Shaping a Minibinder for a Caulobacter DUF6968 Protein

An aspartate at the end of a target helix accepts hydrogen bonds from the binder's backbone, just where a binder helix begins. It belongs to a DUF6968 domain-containing protein from Caulobacter, and its partner is a 92-residue minibinder. All structures and effects described here come from computation, and real binding may differ.

Target sequence: MQDDEMPVEFPDFNDEDGPPLKAGVACERTYQVVIGGAPQPLYCQWLVPEPWGSSWLCRATITMANGQIRNLKTGGVDSAQALILALQRVAADLLDGDIPAYWFDEDDDLGLPYMDLVAEDVAARKARFEAK

Starting binder: SRKIEVSERFKKMLDILIKFAEKYKNEFPEEEKKEAEEGLKEVKDGKLLKAFYDLLQAIFGAMVFMEDIKSKEDFIKKFGEEGKKALKVIFS

Here is the predicted structure of the unmutated complex.
């Protein structure tokens, strides 16, 4: 294989700490969306689950580069389920969105968990395609 | 060009949530009713993944916050087999 360099530098893999999260944020990720031929950031944030009646709530936001914010409230029977379902719900929102989002490659799976029914179907299709 | 194909099993589970919401959304607390209405609109728009989670959350919230529902057993007593099927989808 030739030592081809990518058109842009890859980020280094190193042991430097990433930036700290704001208080109350459980996790975050920035995706890209192509608008008018240019990639623009799409920021996702999930808050630490909180009590919600007899159950738990995970609040999440999706923030577009233009400042538009979509708020999602996702319930679960405990804090773990609330967070898992919130991750899955944002994945659904982006996959069904009018403008496709991506993490690294325009065809990627967003690096988010999916409901077993959807993920199993997708994984099975990819495996059959790649096995030939 | 960005449509996600869903399995027949997914469609059957979504149909359970659709039918429950169509029949009972007017009994939900106001926030959950609005969420159910949004989910039903998303079905018509072909956004089946969003609709699934919006309907799921509307029904879950109704179970948690309806004044005459204190447990899953109360939910099943009030809504019968349709409620039991909806809960199976929510907790599957």
């Amino acid at each position: 294989m030739q030592d081809d360099e990518m058109p842009v530098e890859f980020p280094d893999f190193n042991d430097e700490d990433g930036p700290p999260l704001k208080a109350g944020v459980a996790c975050e990720r920035t995706y890209q969306v192509v608008i008018g031929g240019a990639p623009q950031p799409l920021y996702c944030q999930w808050l630490v689950p909180e009590p919600w009646g007899s159950s738990w709530l995970c609040r999440a936001t999706i923030t577009m580069a233009n400042g538009q914010i979509r708020n999602l409230k996702t319930g679960g029977v405990d804090s773990a389920q609330a967070l898992i379902l919130a991750l899955q719900r944002v994945a659904a929102d982006l996959l069904d969105g009018d403008i496709p989002a991506y993490w690294f490659d325009e065809d990627d799976d967003l690096g988010l968990p999916y409901m077993d029914l959807v993920a199993e179907d997708v994984a099975a299709r990819k495996a059959r395609f790649e096995a030939k | 060009s960005r449509k996600i194909e869903v399995s027949e099993r997914f469609k059957k589970m979504l149909d359970i949530l659709i039918k429950f919401a169509e029949k009972y959304k007017n009994e939900f607390p106001e926030e959950e009713k609005k969420e159910a209405e949004e989910g039903l609109k998303e079905v018509k728009d072909g956004k089946l993944l969003k609709a699934f989670y919006d309907l799921l959350q509307a029904i879950f919230g109704a179970m948690v916050f309806m004044e005459d529902i204190k447990s899953k057993e109360d939910f099943i007593k009030k809504f019968g087999e349709e409620g039991k099927k909806a809960l199976k989808v929510i907790f599957s």

The aspartate is target D96. From there, the binder's third helix runs past target A92 and R89 toward a strand carrying G75. Each trial makes replacements in the binder's parent sequence, the best design so far, and is compared with it.

The first trial is Q57->N. In the third helix, Q57 lies against target T74 and R89 and hydrogen bonds to the backbone of G75. As a result of the replacement, predicted affinity is lost. No reliable complex emerges. Asparagine keeps the amide but is one carbon shorter, so it probably cannot reach the strand.

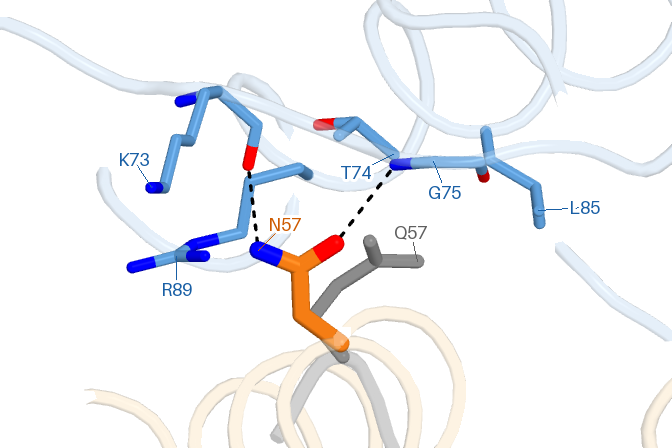
Q57->N near target T74, G75 and R89, with the old side chain gray, the new one orange and target residues blue. In every panel, a dashed line is a polar contact in that particular model; the description keeps to bonds found in a majority of the models.

Next comes R2->Y/L49->N. R2, in the binder's opening loop, touches target P100, while L49, early in the third helix, contacts target A92, L95 and D96. Swapping in this pair is expected to leave a much weaker binder. Its placement becomes uncertain. A polar amide may suit the greasy patch under L49 poorly, though either replacement could be responsible.

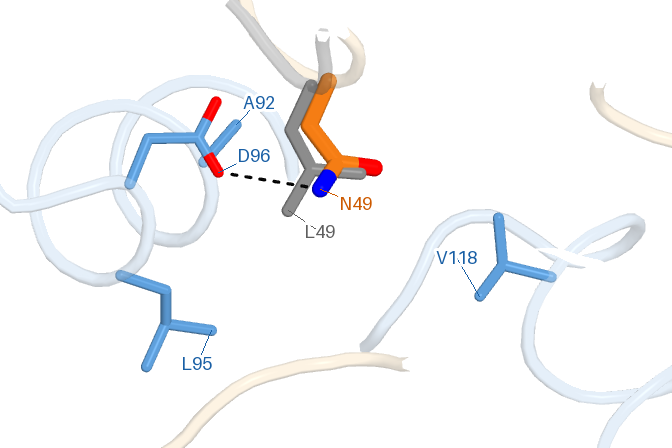
L49->N beside target A92, L95 and D96.

In Y53->F/D54->Q, the binder's tyrosine rests on target Q88, R89, A92 and M115, and its aspartate forms a salt bridge with R89. The variant brings no predicted gain or loss, and the parent stays. F53 covers the same residues, and Q54 hydrogen bonds to R89. Apparently neither the hydroxyl nor the charge is essential.

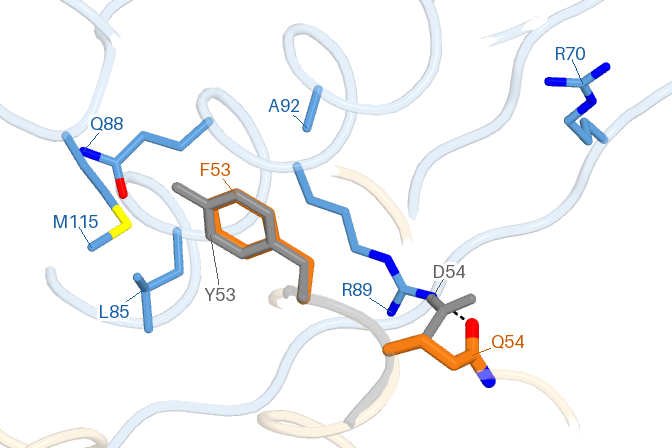
Y53->F/D54->Q among target Q88, R89, A92 and M115.

The trial E5->D/F91->Y alters a loop glutamate with no steady contact and a fifth-helix ring touching target V77. Under these replacements, computed affinity goes down. D5 grazes target E120 and Y91 still meets V77, but contacts with target P100, L117 and L95 are lost elsewhere. Neighboring acids or a hydroxyl beside valine might be the cost.

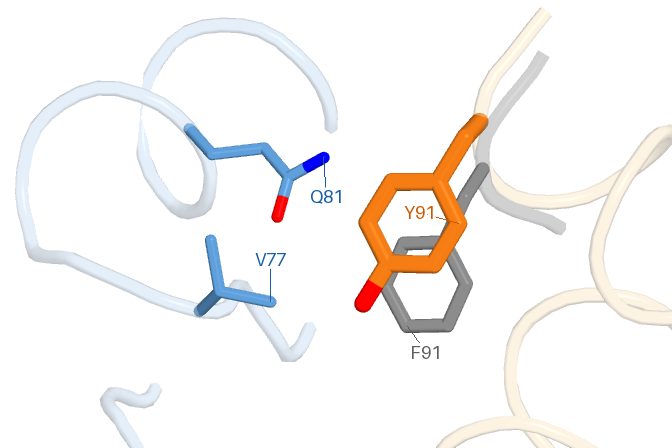
F91->Y near target V77 and Q81.

In E32->R/F65->A, the second-helix E32 only brushes target W52, whereas F65 lies against target W52 and G53. When this is tried, modelled binding drops. The complex is no longer predicted with confidence. Alanine plausibly leaves the tryptophan uncovered, although the charge reversal may also contribute.

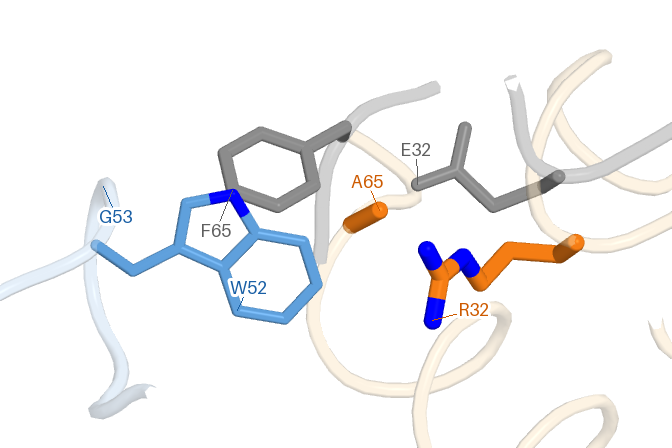
E32->R/F65->A beside target W52 and G53.

S7->R replaces a loop serine that hydrogen bonds to target D121 through both backbone and side chain. The change hurts predicted binding. No dependable arrangement is found. Arginine complements the aspartate's charge, but this close approach probably calls for a small side chain.

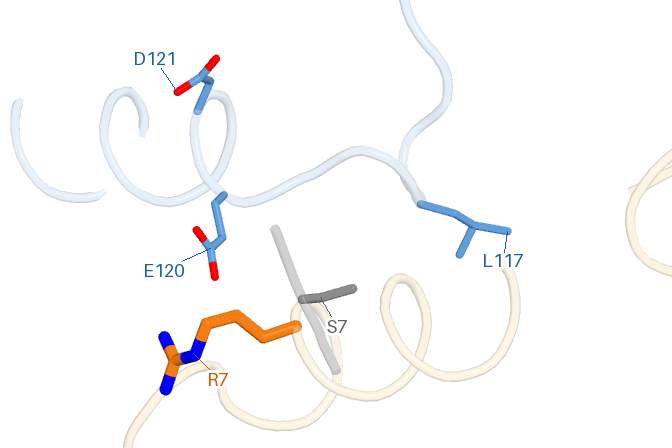
S7->R near target L117, E120 and D121.

K47->G concerns the loop before the third helix, where the lysine touches target D96 and forms a salt bridge with D98. As a result, the binder is computed to lose affinity. G47 makes only glancing contact with D96. Losing a positive charge beside these acids, or loosening the loop, could explain this.

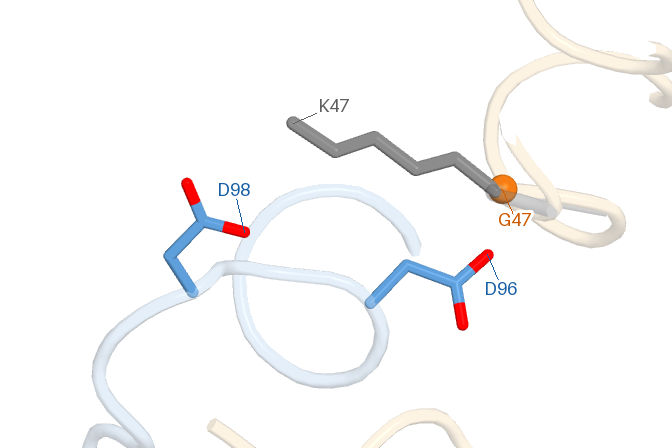
K47->G beside target D96 and D98.

R9->E reverses a charge in the first helix, where R9 leans on target L117. Swapping in glutamate should leave an about equally good binder, by prediction, and the parent is retained. E9 still touches L117, suggesting that the side chain's carbon stem matters more than its tip.

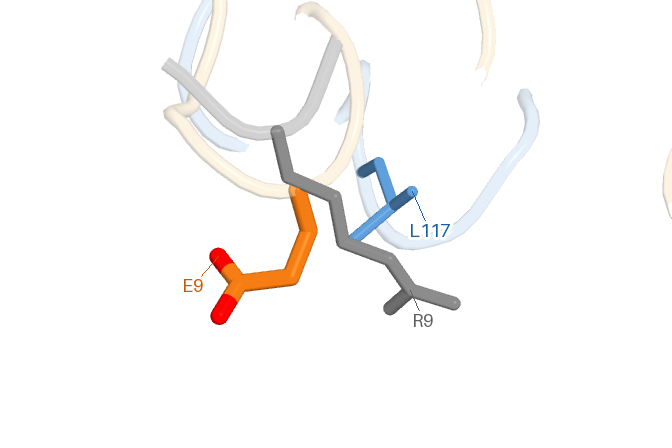
R9->E against target L117.

Next is K50->V/Y53->N. K50 pairs with target D93 and touches D96, but also lies near the like-charged target R70. Y53 covers the patch from target Q88 to M115. The variant is predicted to bind worse and is dropped. V50 keeps the backbone bond to D96 without the salt bridge, and N53 reaches only R89. Either loss could matter.

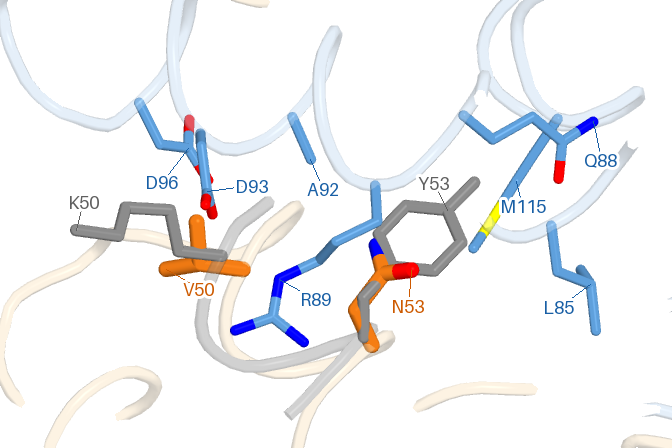
K50->V/Y53->N near target R89, A92, D93 and D96.

Y53->L exchanges the ring over target Q88, R89, A92 and M115 for a branched hydrocarbon. Under this replacement, predicted affinity falls sharply. The binder finds no convincing position. Hydrophobicity alone seems insufficient, and leucine may fit awkwardly where a flat ring lies comfortably.

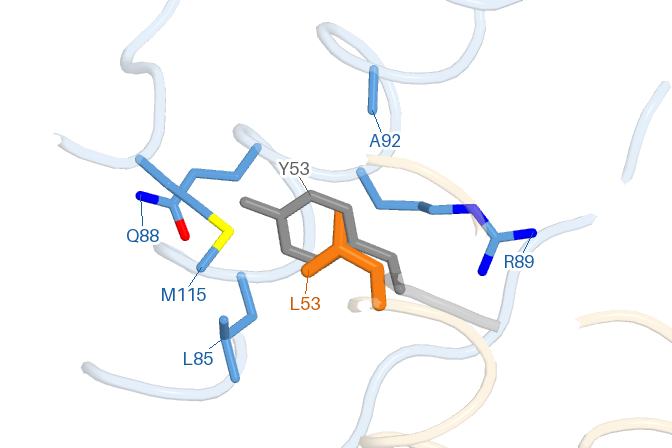
Y53->L among target Q88, R89, A92 and M115.

V6->F/Y53->G enlarges a loop valine that just grazes target D121 and removes that same ring. When the pair is tried, modelled binding rises greatly, and this becomes the parent sequence. F6 settles on target V118, while G53 scarcely meets R89. Binder R2 and K3 now make backbone hydrogen bonds to target R125 and R128, and R2 lies on F129. The better-anchored loop probably supplies the gain, though neither replacement is tested alone.

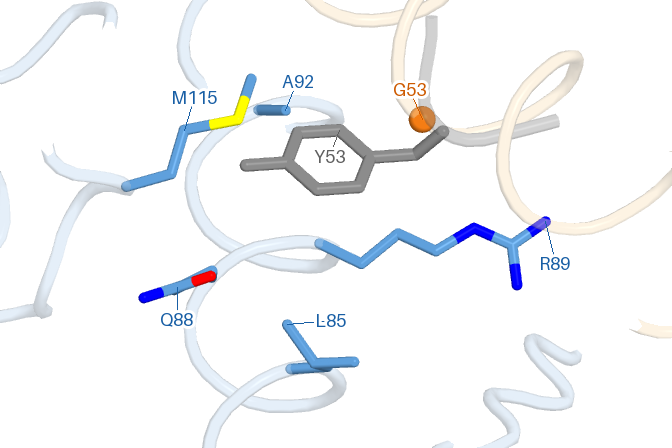
Y53->G near target Q88, R89, A92 and M115.

In R2->I/F91->Y, the binder's arginine contacts target P100, R125 and F129, and its phenylalanine touches target V77. The change badly hurts predicted binding. No trustworthy complex results. Isoleucine removes a like charge near R125 but may lack the reach to hold the loop down. Y91, already part of one weaker variant, is also suspect.

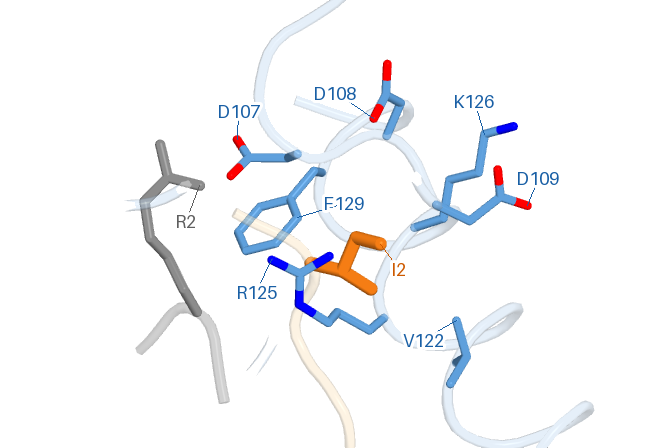
R2->I, laid onto the parent's pose, near target D107, R125 and F129.

S7->E/D45->S alters the serine whose backbone bonds to target D121, together with a second-helix aspartate lacking steady contact. As a result, much predicted affinity is lost. The binding geometry is left unresolved. Glutamate would bring acid close to acid and, like arginine, may be too large here, although D45->S cannot be excluded.

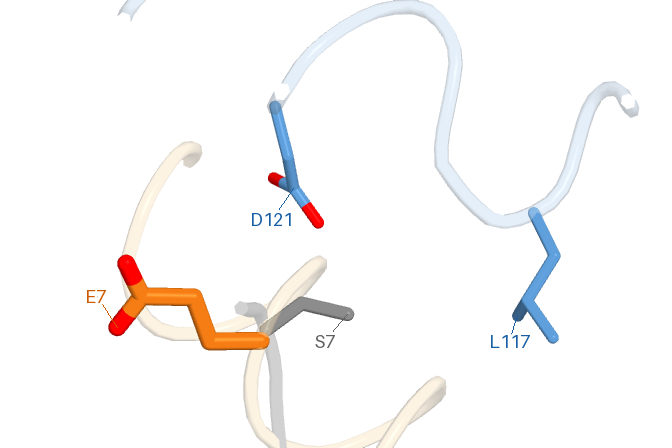
S7->E, laid onto the parent's pose, beside target L117 and D121.

The trial M13->H/G53->F changes a first-helix methionine on target L117 and the binder glycine that skims target R89. Swapping these in is expected to leave a stronger binder, and both are carried forward. H13 keeps the L117 contact, while F53 again covers Q88, R89, A92 and M115. The restored ring is the likelier cause, though the effects are not separated.

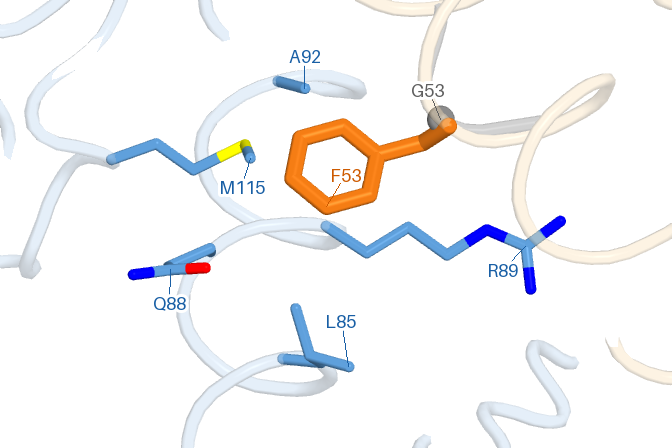
G53->F among target Q88, R89, A92 and M115.

L56->R replaces a third-helix leucine with no steady target contact. The variant is predicted to bind better and becomes the parent sequence. R56 hydrogen bonds to the backbone of target G75, joining binder Q57. Its length probably lets it reach a carbonyl oxygen to which leucine could offer no hydrogen bond.

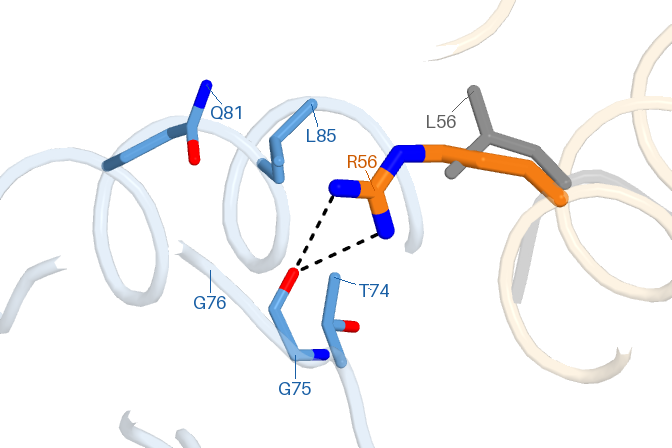
L56->R near target T74, G75 and G76.

In K3->Q/E31->W, K3 bonds through its backbone to target R128, and the second-helix E31 forms a salt bridge with target K73. Under this pair, computed affinity goes down. Q3 preserves the backbone bond, while W31 touches K73 without pairing with its charge. The missing salt bridge is a reasonable explanation.

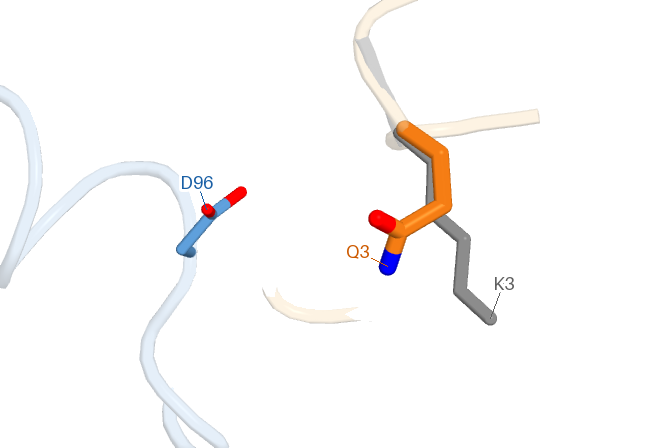
K3->Q with target D96.

L49->S/F52->I changes third-helix residues that rest on target A92 and D96 and on target M115 and L117, respectively. When it is tried, modelled binding drops steeply. S49 adds a hydrogen bond to D96 but leaves A92, and I52 hardly reaches its partners. The opening loop also loses contacts with target R125, R128 and F129. The new polar bond apparently cannot repay the lost hydrophobic packing.

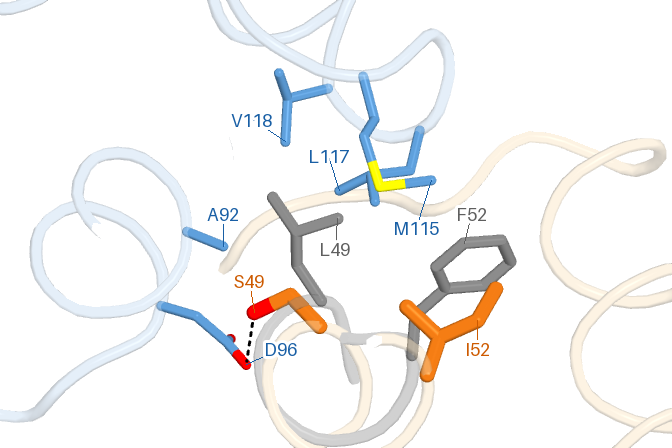
L49->S/F52->I near target A92, D96, M115 and L117.

H13->Y/F65->W enlarges binder rings lying on target L117 and on target W52 and G53. The change is roughly neutral for predicted binding, so the parent stands. Both rings keep their partners, and binder V64 now touches W52. These positions seem to have room for larger aromatics without profiting from them.

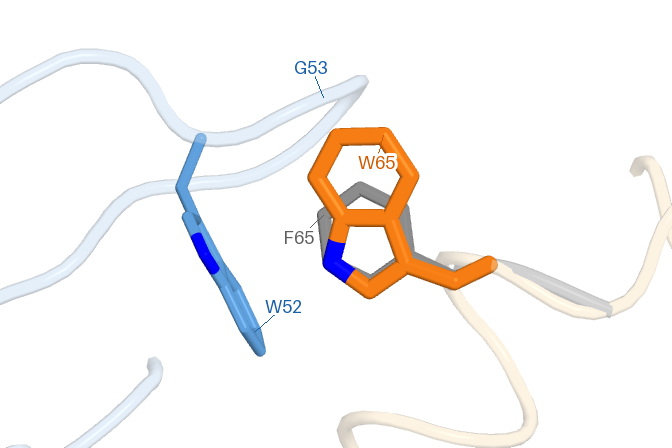
F65->W beside target W52 and G53.

In K47->R/F53->I, the lysine now only brushes target D96, G97 and D98, while the ring spans target Q88, R89, A92 and M115. As a result of these replacements, predicted affinity is greatly reduced. R47 lies against D96 and G97, but I53 misses A92. The contacts alone hardly explain so large a loss, though the leucine result suggests that branched side chains fit poorly at 53.

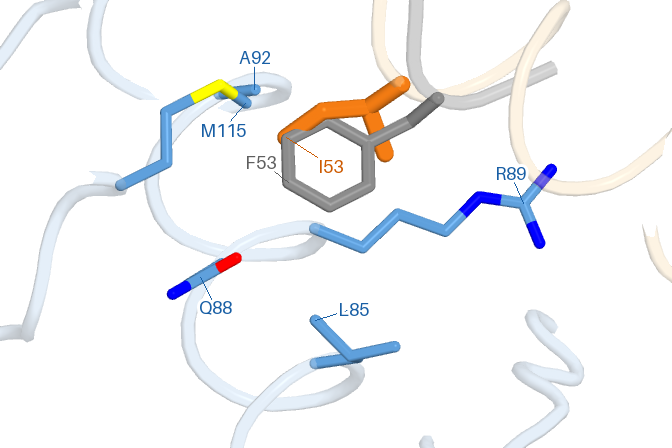
F53->I among target Q88, R89, A92 and M115.

The best design carries V6->F/M13->H/Y53->F/L56->R relative to the start. Its interface is modelled with confidence, and it is predicted to bind far better.

Final binder: SRKIEFSERFKKHLDILIKFAEKYKNEFPEEEKKEAEEGLKEVKDGKLLKAFFDLRQAIFGAMVFMEDIKSKEDFIKKFGEEGKKALKVIFS

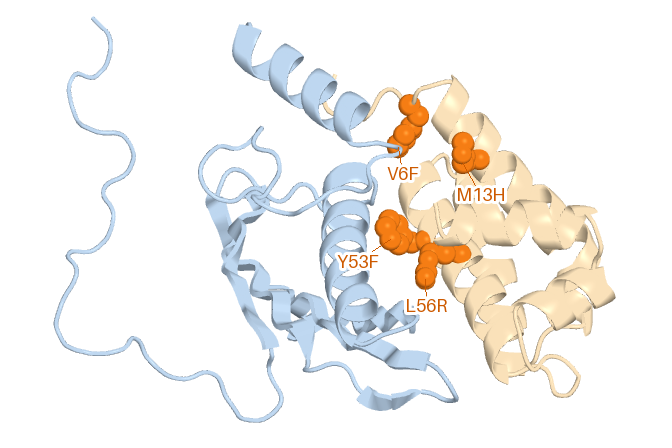
The final complex, with the target pale blue, the binder pale orange and side chains that differ from the start as orange spheres.

The predictions favor a binder whose third helix presents the backbone of residues 48 to 50 to target D96, with hydrophobic L49 and F52 covering target A92, M115 and L117. Position 53 does best with a flat aromatic ring, although glycine is tolerated alongside F6. Long hydrogen bond donors, R56 and Q57, reach the backbone of target G75, while binder rings at 60, 65 and 91 cover the surface around target W52 and V77.

In the opening loop, the predictions favor F6 on target V118, a small serine at 7 beside target D121, and R2 along target R125 and F129. An acid at binder 31 suits target K73, and lysine at 47 suits the acidic stretch around target D98. Binder positions 9, 13 and 54 appear more forgiving. The predictions argue against shortening Q57, placing long charged residues at 7 or putting branched side chains at 53. On the less certain evidence of paired replacements, they also disfavor a polar residue at 49, loss of the rings at 52 or 65, and tyrosine at 91.